Mutations in an antibody Fv against a relaxase domain-containing protein

The target is a relaxase domain-containing protein from Actinomycetes.

Target sequence, possibly a single domain: MGVHVSLVRVTQRGTSSKGRRVEYLASVGRSGDTFAGLCARSELPMLRRVDPYNSQILTARDMPQFISELEATRAGSAGQDVGVAGLLDDLLGLARRCASQAGLEVHLDGD

Starting Fv, with heavy (HC) and light (LC) chains each numbered sequentially: VH: QVQLVQSGAEVKKPGASVKVSCKAFGYTFTDHSMHWVRQAPGQGLEWVGWILPINGETNYAQKFQGRVTMTRDTSISTAYMELSRLRSDDTAVYYCARYYVWLGSLDIWGQGTMVTVSS VL: DIQMTQSPSSVSASVGDRVTIACRASESNSNNLNWYQQRPGKAPQLLIYAASTLQSGVPSRFSGSGSGTDFTLTINSLQPEDFATYYCQQKRSKTLTFGGGTKLEIK

All structures and changes in binding described here are computed predictions, and none has been measured.

Q: What does HC V101Y do to the starting design?

A: Predicted affinity falls sharply. HC V101, in CDR-H3, rests against target R41 and hydrogen bonds to it through the valine backbone. With tyrosine, the antibody cannot be placed reliably on the target, perhaps because the ring needs too much room. The starting design is kept.

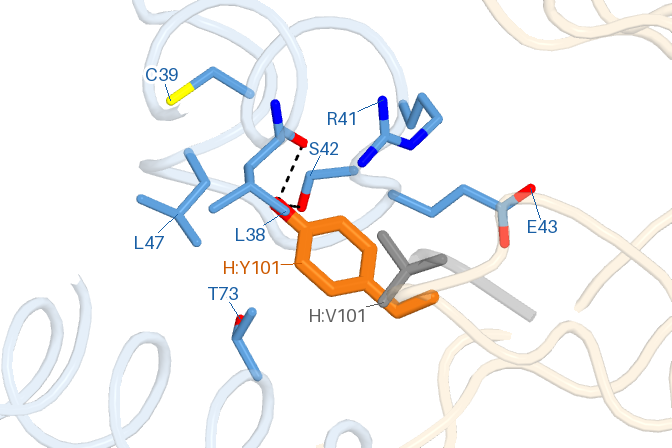
HC V101Y is shown with the old side chain in gray, the new one in orange and target residues, including R41, S42 and E43, in blue. Here and below, any dashes link polar atoms that lie close in one sampled model; the text follows the consensus of the predictions, so the two can differ.

Q: How does a design with HC Y99I compare?

A: It is expected to be a much weaker binder and is set aside. HC Y99, also in CDR-H3, hydrogen bonds to the backbone of target R41 and lies against E43. The new binding position is uncertain, but isoleucine has neither the hydroxyl nor the flat ring that probably supports those contacts.

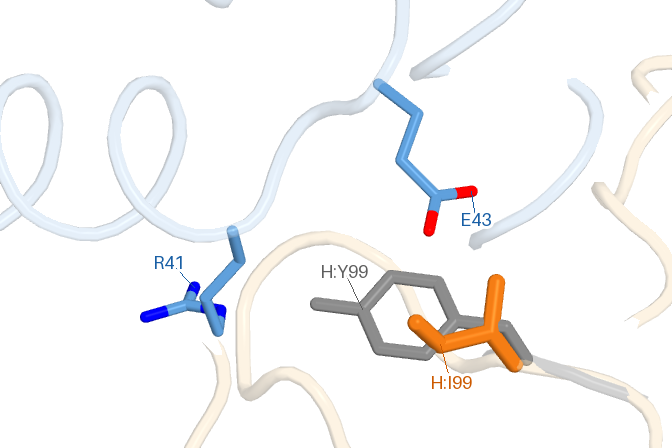
HC Y99I is overlaid on the earlier design's pose beside target R41 and E43.

Q: What follows from pairing HC I54M with LC K94L?

A: Predicted affinity rises, making this the best design so far, and both mutations carry forward. LC K94, in CDR-L3, holds a positive charge close to positive target R48. Leucine presumably relieves the repulsion, while keeping the contact with R48 and adding one with E43. HC M54, in CDR-H2, only grazes target L44, S68 and A72, and the isoleucine it replaces has no consistent contact. This comparison alone cannot divide the credit.

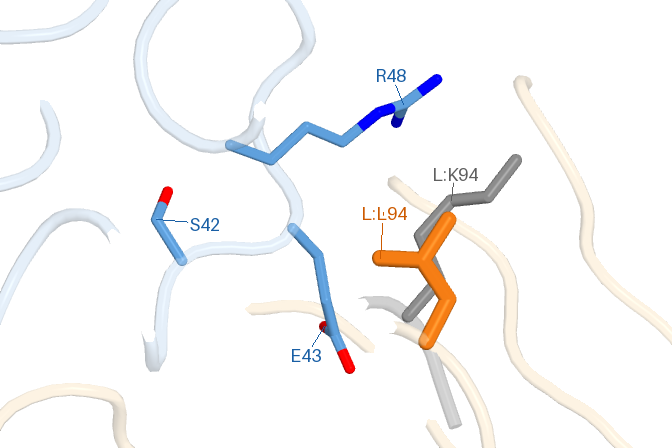
LC K94L appears with target S42, E43 and R48.

Q: What happens with HC Y100G and HC W102H together?

A: The pair is predicted to weaken binding and is dropped. Glycine gives up the hydrogen bonds from HC Y100 to the backbone of target G76 and A78. HC W102, further along CDR-H3, sits against target L38, T73, S77, Q80, V84 and L88 and hydrogen bonds to the T73 backbone. Histidine reaches only S77, Q80 and V84. A smaller, more polar ring may suit this partly hydrophobic patch poorly, though glycine could also loosen the loop.

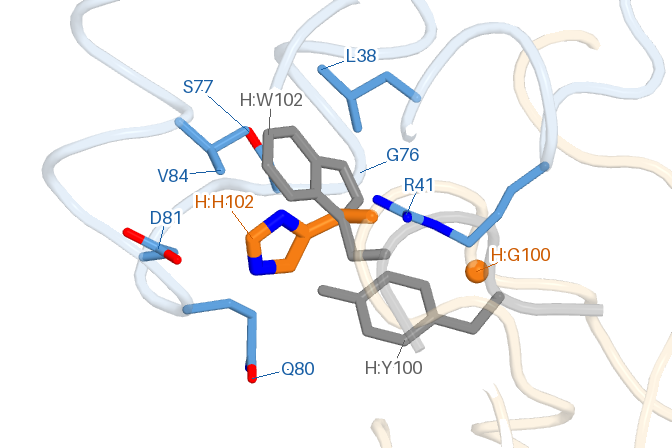
HC Y100G and HC W102H are drawn with target L38, G76, S77, Q80 and V84.

Q: What about HC M54I with HC W102F?

A: This design is expected to be a stronger binder and becomes the best design so far. Phenylalanine loses tryptophan's hydrogen bond to target T73 but settles against L38, T73, G76, S77 and V84. A nonpolar ring therefore seems adequate for this largely helical patch. HC position 54 returns to isoleucine, which just brushes target L44 and A72. Both mutations are kept, and their separate effects are unknown.

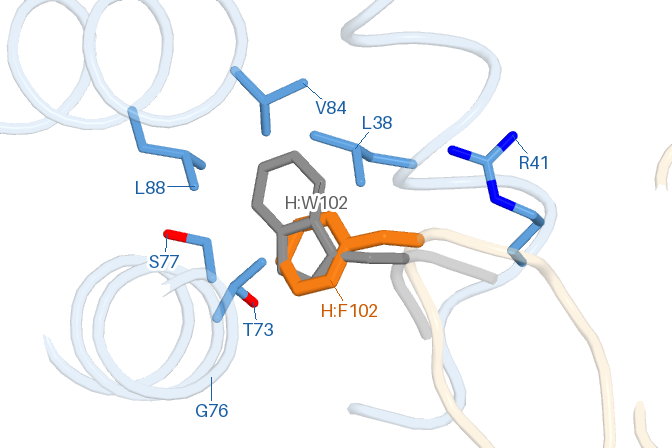
HC W102F is shown among target L38, T73, G76, S77 and V84.

Q: How does HC Y99R change the prediction?

A: Predicted affinity falls steeply, so tyrosine stays. Arginine preserves the hydrogen bond to the target R41 backbone and adds a salt bridge with E43, but no longer lies against R41. HC V101 also loses its hydrogen bond and packing with target R41, although HC F102 picks up a backbone hydrogen bond there. Disturbing the fit around R41 may cost more than the salt bridge returns.

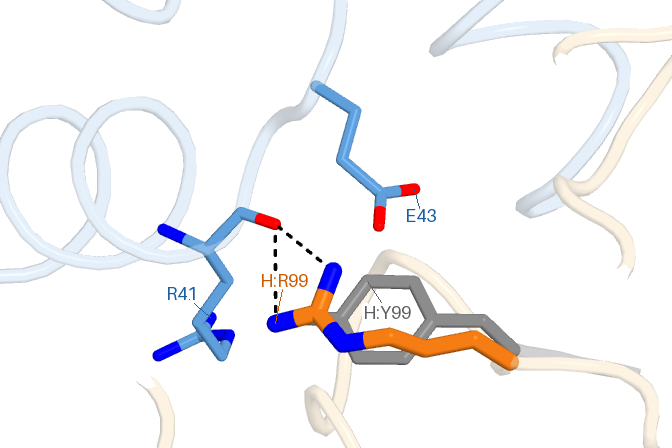
HC Y99R is seen next to target R41 and E43.

Q: What is the effect of HC L52Y plus HC N55R?

A: Binding is predicted to weaken, and neither CDR-H2 mutation is kept. HC L52 touches target E43 and L44, whereas tyrosine retains only L44. At HC position 55, arginine trades a faint contact with target P45 for a hydrogen bond to S68. Lost packing around E43 may outweigh that bond, but either mutation could be responsible.

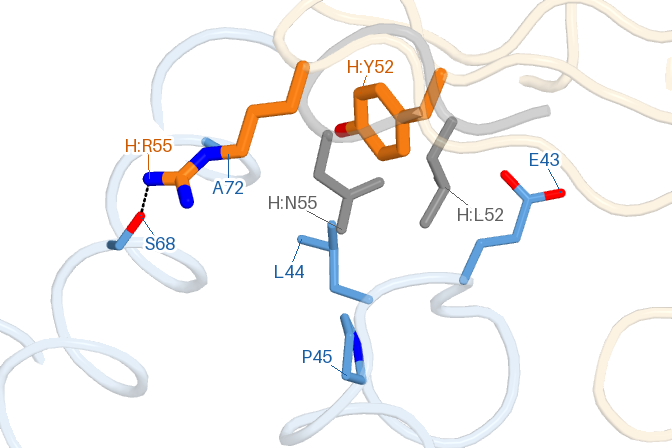
HC L52Y and HC N55R appear with target E43, L44, P45 and S68.

Q: How does the design with HC H32N and HC F102M fare?

A: It is expected to be a weaker binder, leaving the best design so far unchanged. In CDR-H1, asparagine loses the contact that HC H32 makes with target G76. Methionine keeps phenylalanine's contacts with target L38, S77 and V84 and adds Q80, but misses T73 and G76. A flexible chain may fill this patch less well than a nonpolar ring, though its effect is not isolated here.

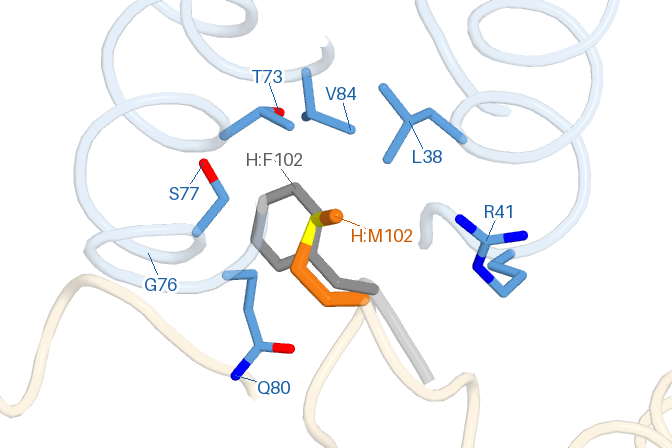
HC F102M is drawn with target L38, T73, G76, Q80 and V84.

Q: What comes of combining HC H35K and HC Y100H?

A: Predicted affinity falls a long way, and both are discarded. Lysine turns the hydrogen bond between HC H35, in CDR-H1, and target E43 into a salt bridge, while HC W50 loses contact with that glutamate. HC H100 touches target G76 and gives up tyrosine's hydrogen bond and packing with Q80. Neither mutation can be singled out, but a new positive partner for target E43 again fails to ensure a gain.

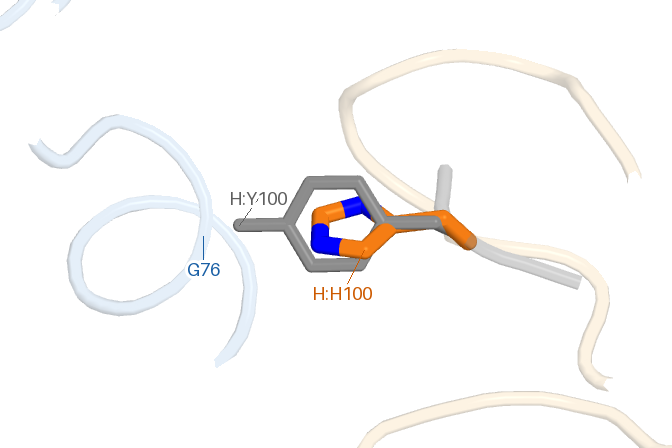
HC Y100H is shown near target G76, with the old binder overlaid on the new pose.

Q: What do HC L52R and HC F102S do together?

A: They are predicted to weaken binding greatly and are not kept. HC L52 lies against target E43 and L44, and HC F102 covers the patch around target L38 and V84. Both positions lose their hydrophobic character, a plausible cause, but the new complex is too uncertain to show which matters more.

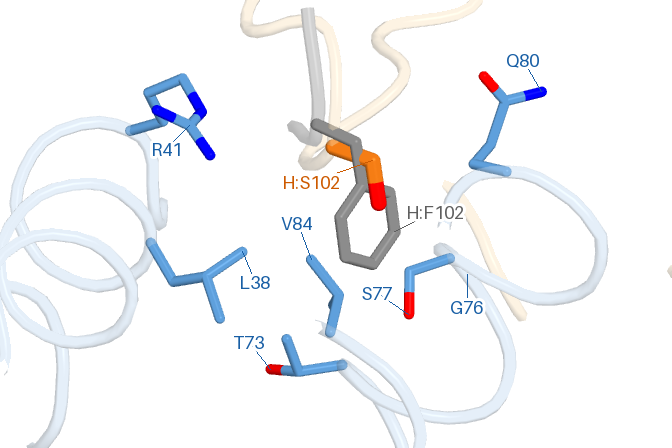
HC F102S appears with target L38, T73, G76, S77 and V84.

Q: What does HC Y100D do?

A: It is predicted to strengthen binding and carries forward into the best design so far. Tyrosine lies against target Q80 and hydrogen bonds to it, yet aspartate has no lasting contact with the target. Meanwhile, LC L94 gains contact with target E43, and HC H32 loses target G76. These contacts do not explain the gain. An effect on loop shape or longer-range electrostatics is possible.

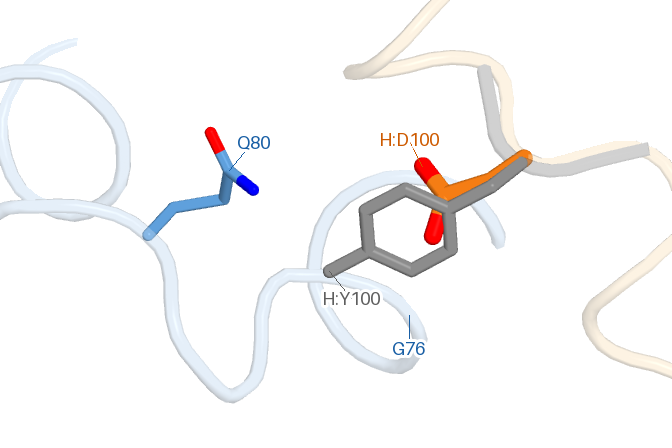
HC Y100D appears alongside target G76 and Q80.

Q: What happens with HC G104K?

A: A far weaker binder is expected, so glycine remains. HC G104, in CDR-H3, only skims target R41, and the lysine design yields no dependable model of the complex. Glycine takes little space and allows unusual backbone angles, so lysine may crowd the interface or distort the loop.

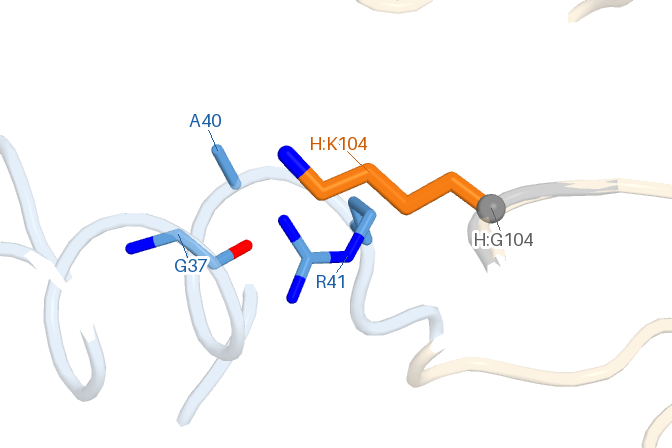
HC G104K is overlaid on the earlier design's pose near target G37, A40 and R41.

Q: How does HC N55T compare?

A: Predicted affinity is essentially unchanged, and the best design so far keeps asparagine. HC N55 makes only glancing contact with target P45, and threonine has no regular partner, suggesting that this contact contributes little.

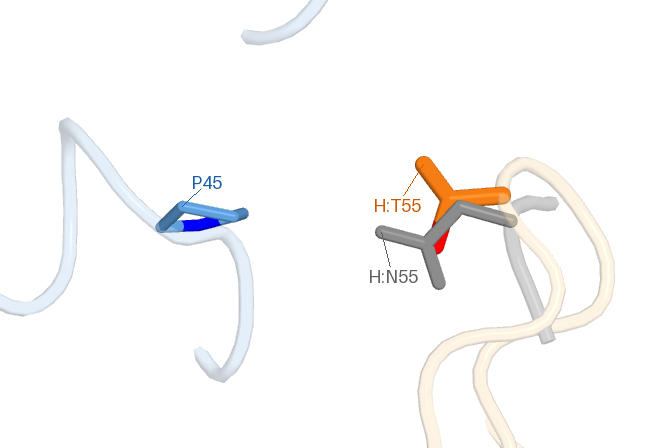
HC N55T is shown with target P45.

Q: What is the effect of HC Y99W?

A: Predicted affinity falls, so tyrosine is retained. Tryptophan still hydrogen bonds to the target R41 backbone and rests against E43, and HC V101 gains contact with target L38, so the contacts do not account for the loss. It is milder than with isoleucine or arginine, suggesting that an aromatic ring helps and that tyrosine's size fits best.

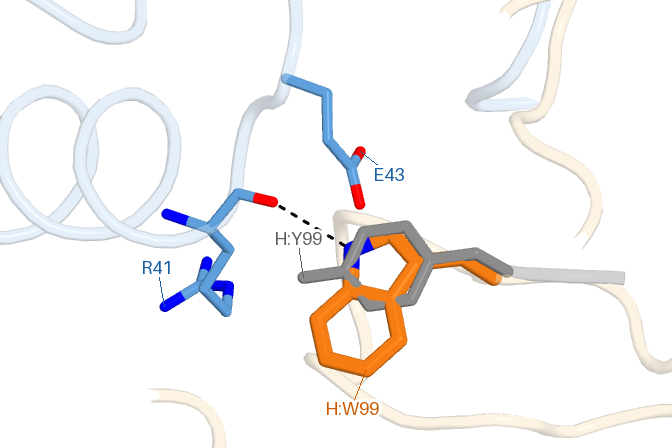
HC Y99W is drawn beside target R41 and E43.

Q: What does the reversal LC L94K do?

A: It is predicted to weaken binding, and leucine stays. Lysine loses leucine's contact with target E43 and returns a positive charge to the vicinity of R48. LC K91 also loses its hydrogen bond to the target R41 backbone. Made alone, this mutation shows that leucine is favored in its own right, probably because it packs without repulsion.

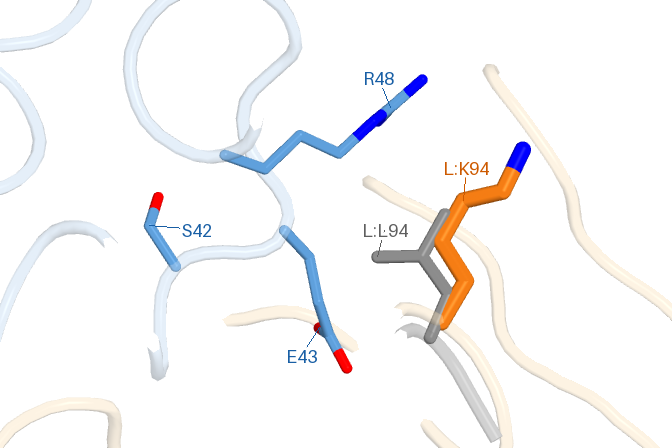
LC L94K appears with target S42, E43 and R48.

Q: How does a design with HC G104L fare?

A: It is expected to be a much weaker binder and is dropped. Replacing the glycine beside target R41 again leaves the binding position unresolved. Since uncharged leucine fares like lysine, space or backbone shape is a likelier cause than charge.

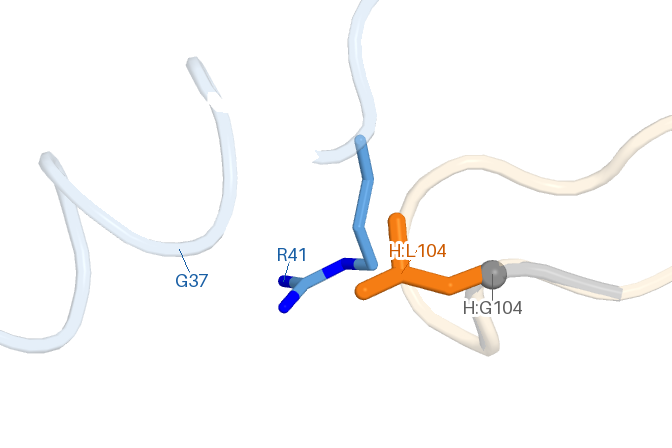
HC G104L is overlaid on the earlier design's pose near target G37 and R41.

Q: What about HC V101F?

A: Predicted affinity falls sharply, and valine is kept. HC V101 fits against target R41 and S42, with its backbone hydrogen bonded to R41, whereas phenylalanine gives no trustworthy arrangement. The similar result with tyrosine points to the ring's bulk rather than the hydroxyl.

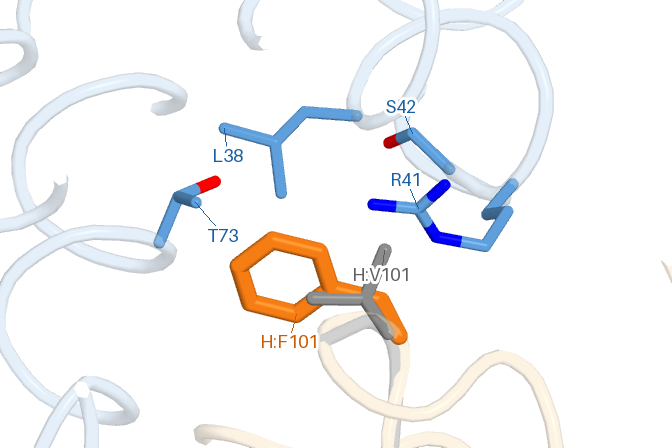
HC V101F is overlaid on the earlier design's pose among target L38, R41, S42 and T73.

The best design overall carries HC Y100D, HC W102F and LC K94L. It is expected to be a far stronger binder than the starting design, and its interface is modelled with confidence.

Its sequence: VH: QVQLVQSGAEVKKPGASVKVSCKAFGYTFTDHSMHWVRQAPGQGLEWVGWILPINGETNYAQKFQGRVTMTRDTSISTAYMELSRLRSDDTAVYYCARYDVFLGSLDIWGQGTMVTVSS VL: DIQMTQSPSSVSASVGDRVTIACRASESNSNNLNWYQQRPGKAPQLLIYAASTLQSGVPSRFSGSGSGTDFTLTINSLQPEDFATYYCQQKRSLTLTFGGGTKLEIK

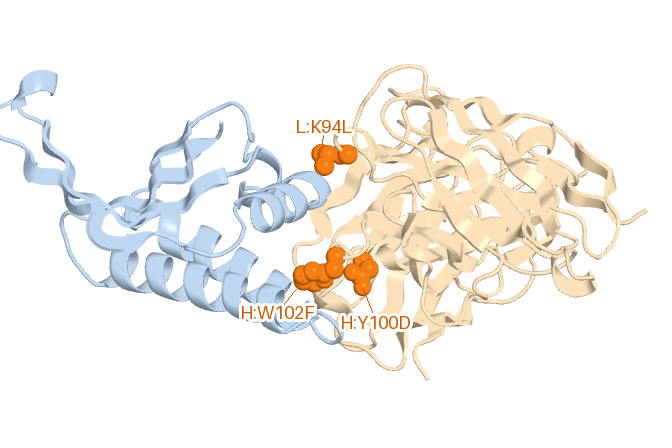
The whole final complex shows the target in pale blue, the binder in pale orange and the side chains that differ from the start as orange spheres.

The predictions favor a binder that surrounds target R41, S42 and E43. Target E43 takes hydrogen bonds from HC S33 and HC H35, a salt bridge from LC K91, and packing from HC W50, HC L52, HC Y99 and LC L94. Target R41 is held by HC Y99, HC V101, LC N32 and LC K91. Here the preferred residues are tyrosine at HC 99, compact valine at HC 101 and glycine at HC 104.

The predictions also favor a nonpolar ring at HC 102 against target L38, T73, V84 and L88, although every mutation there comes paired with another. Target R48 appears well matched by negative HC E57 and uncharged LC L94. Aspartate is favored at HC 100 for reasons the contacts leave open. The predictions argue against added bulk at HC 101 or HC 104, lysine beside target R48, and new positive charges near target E43 that disturb existing packing.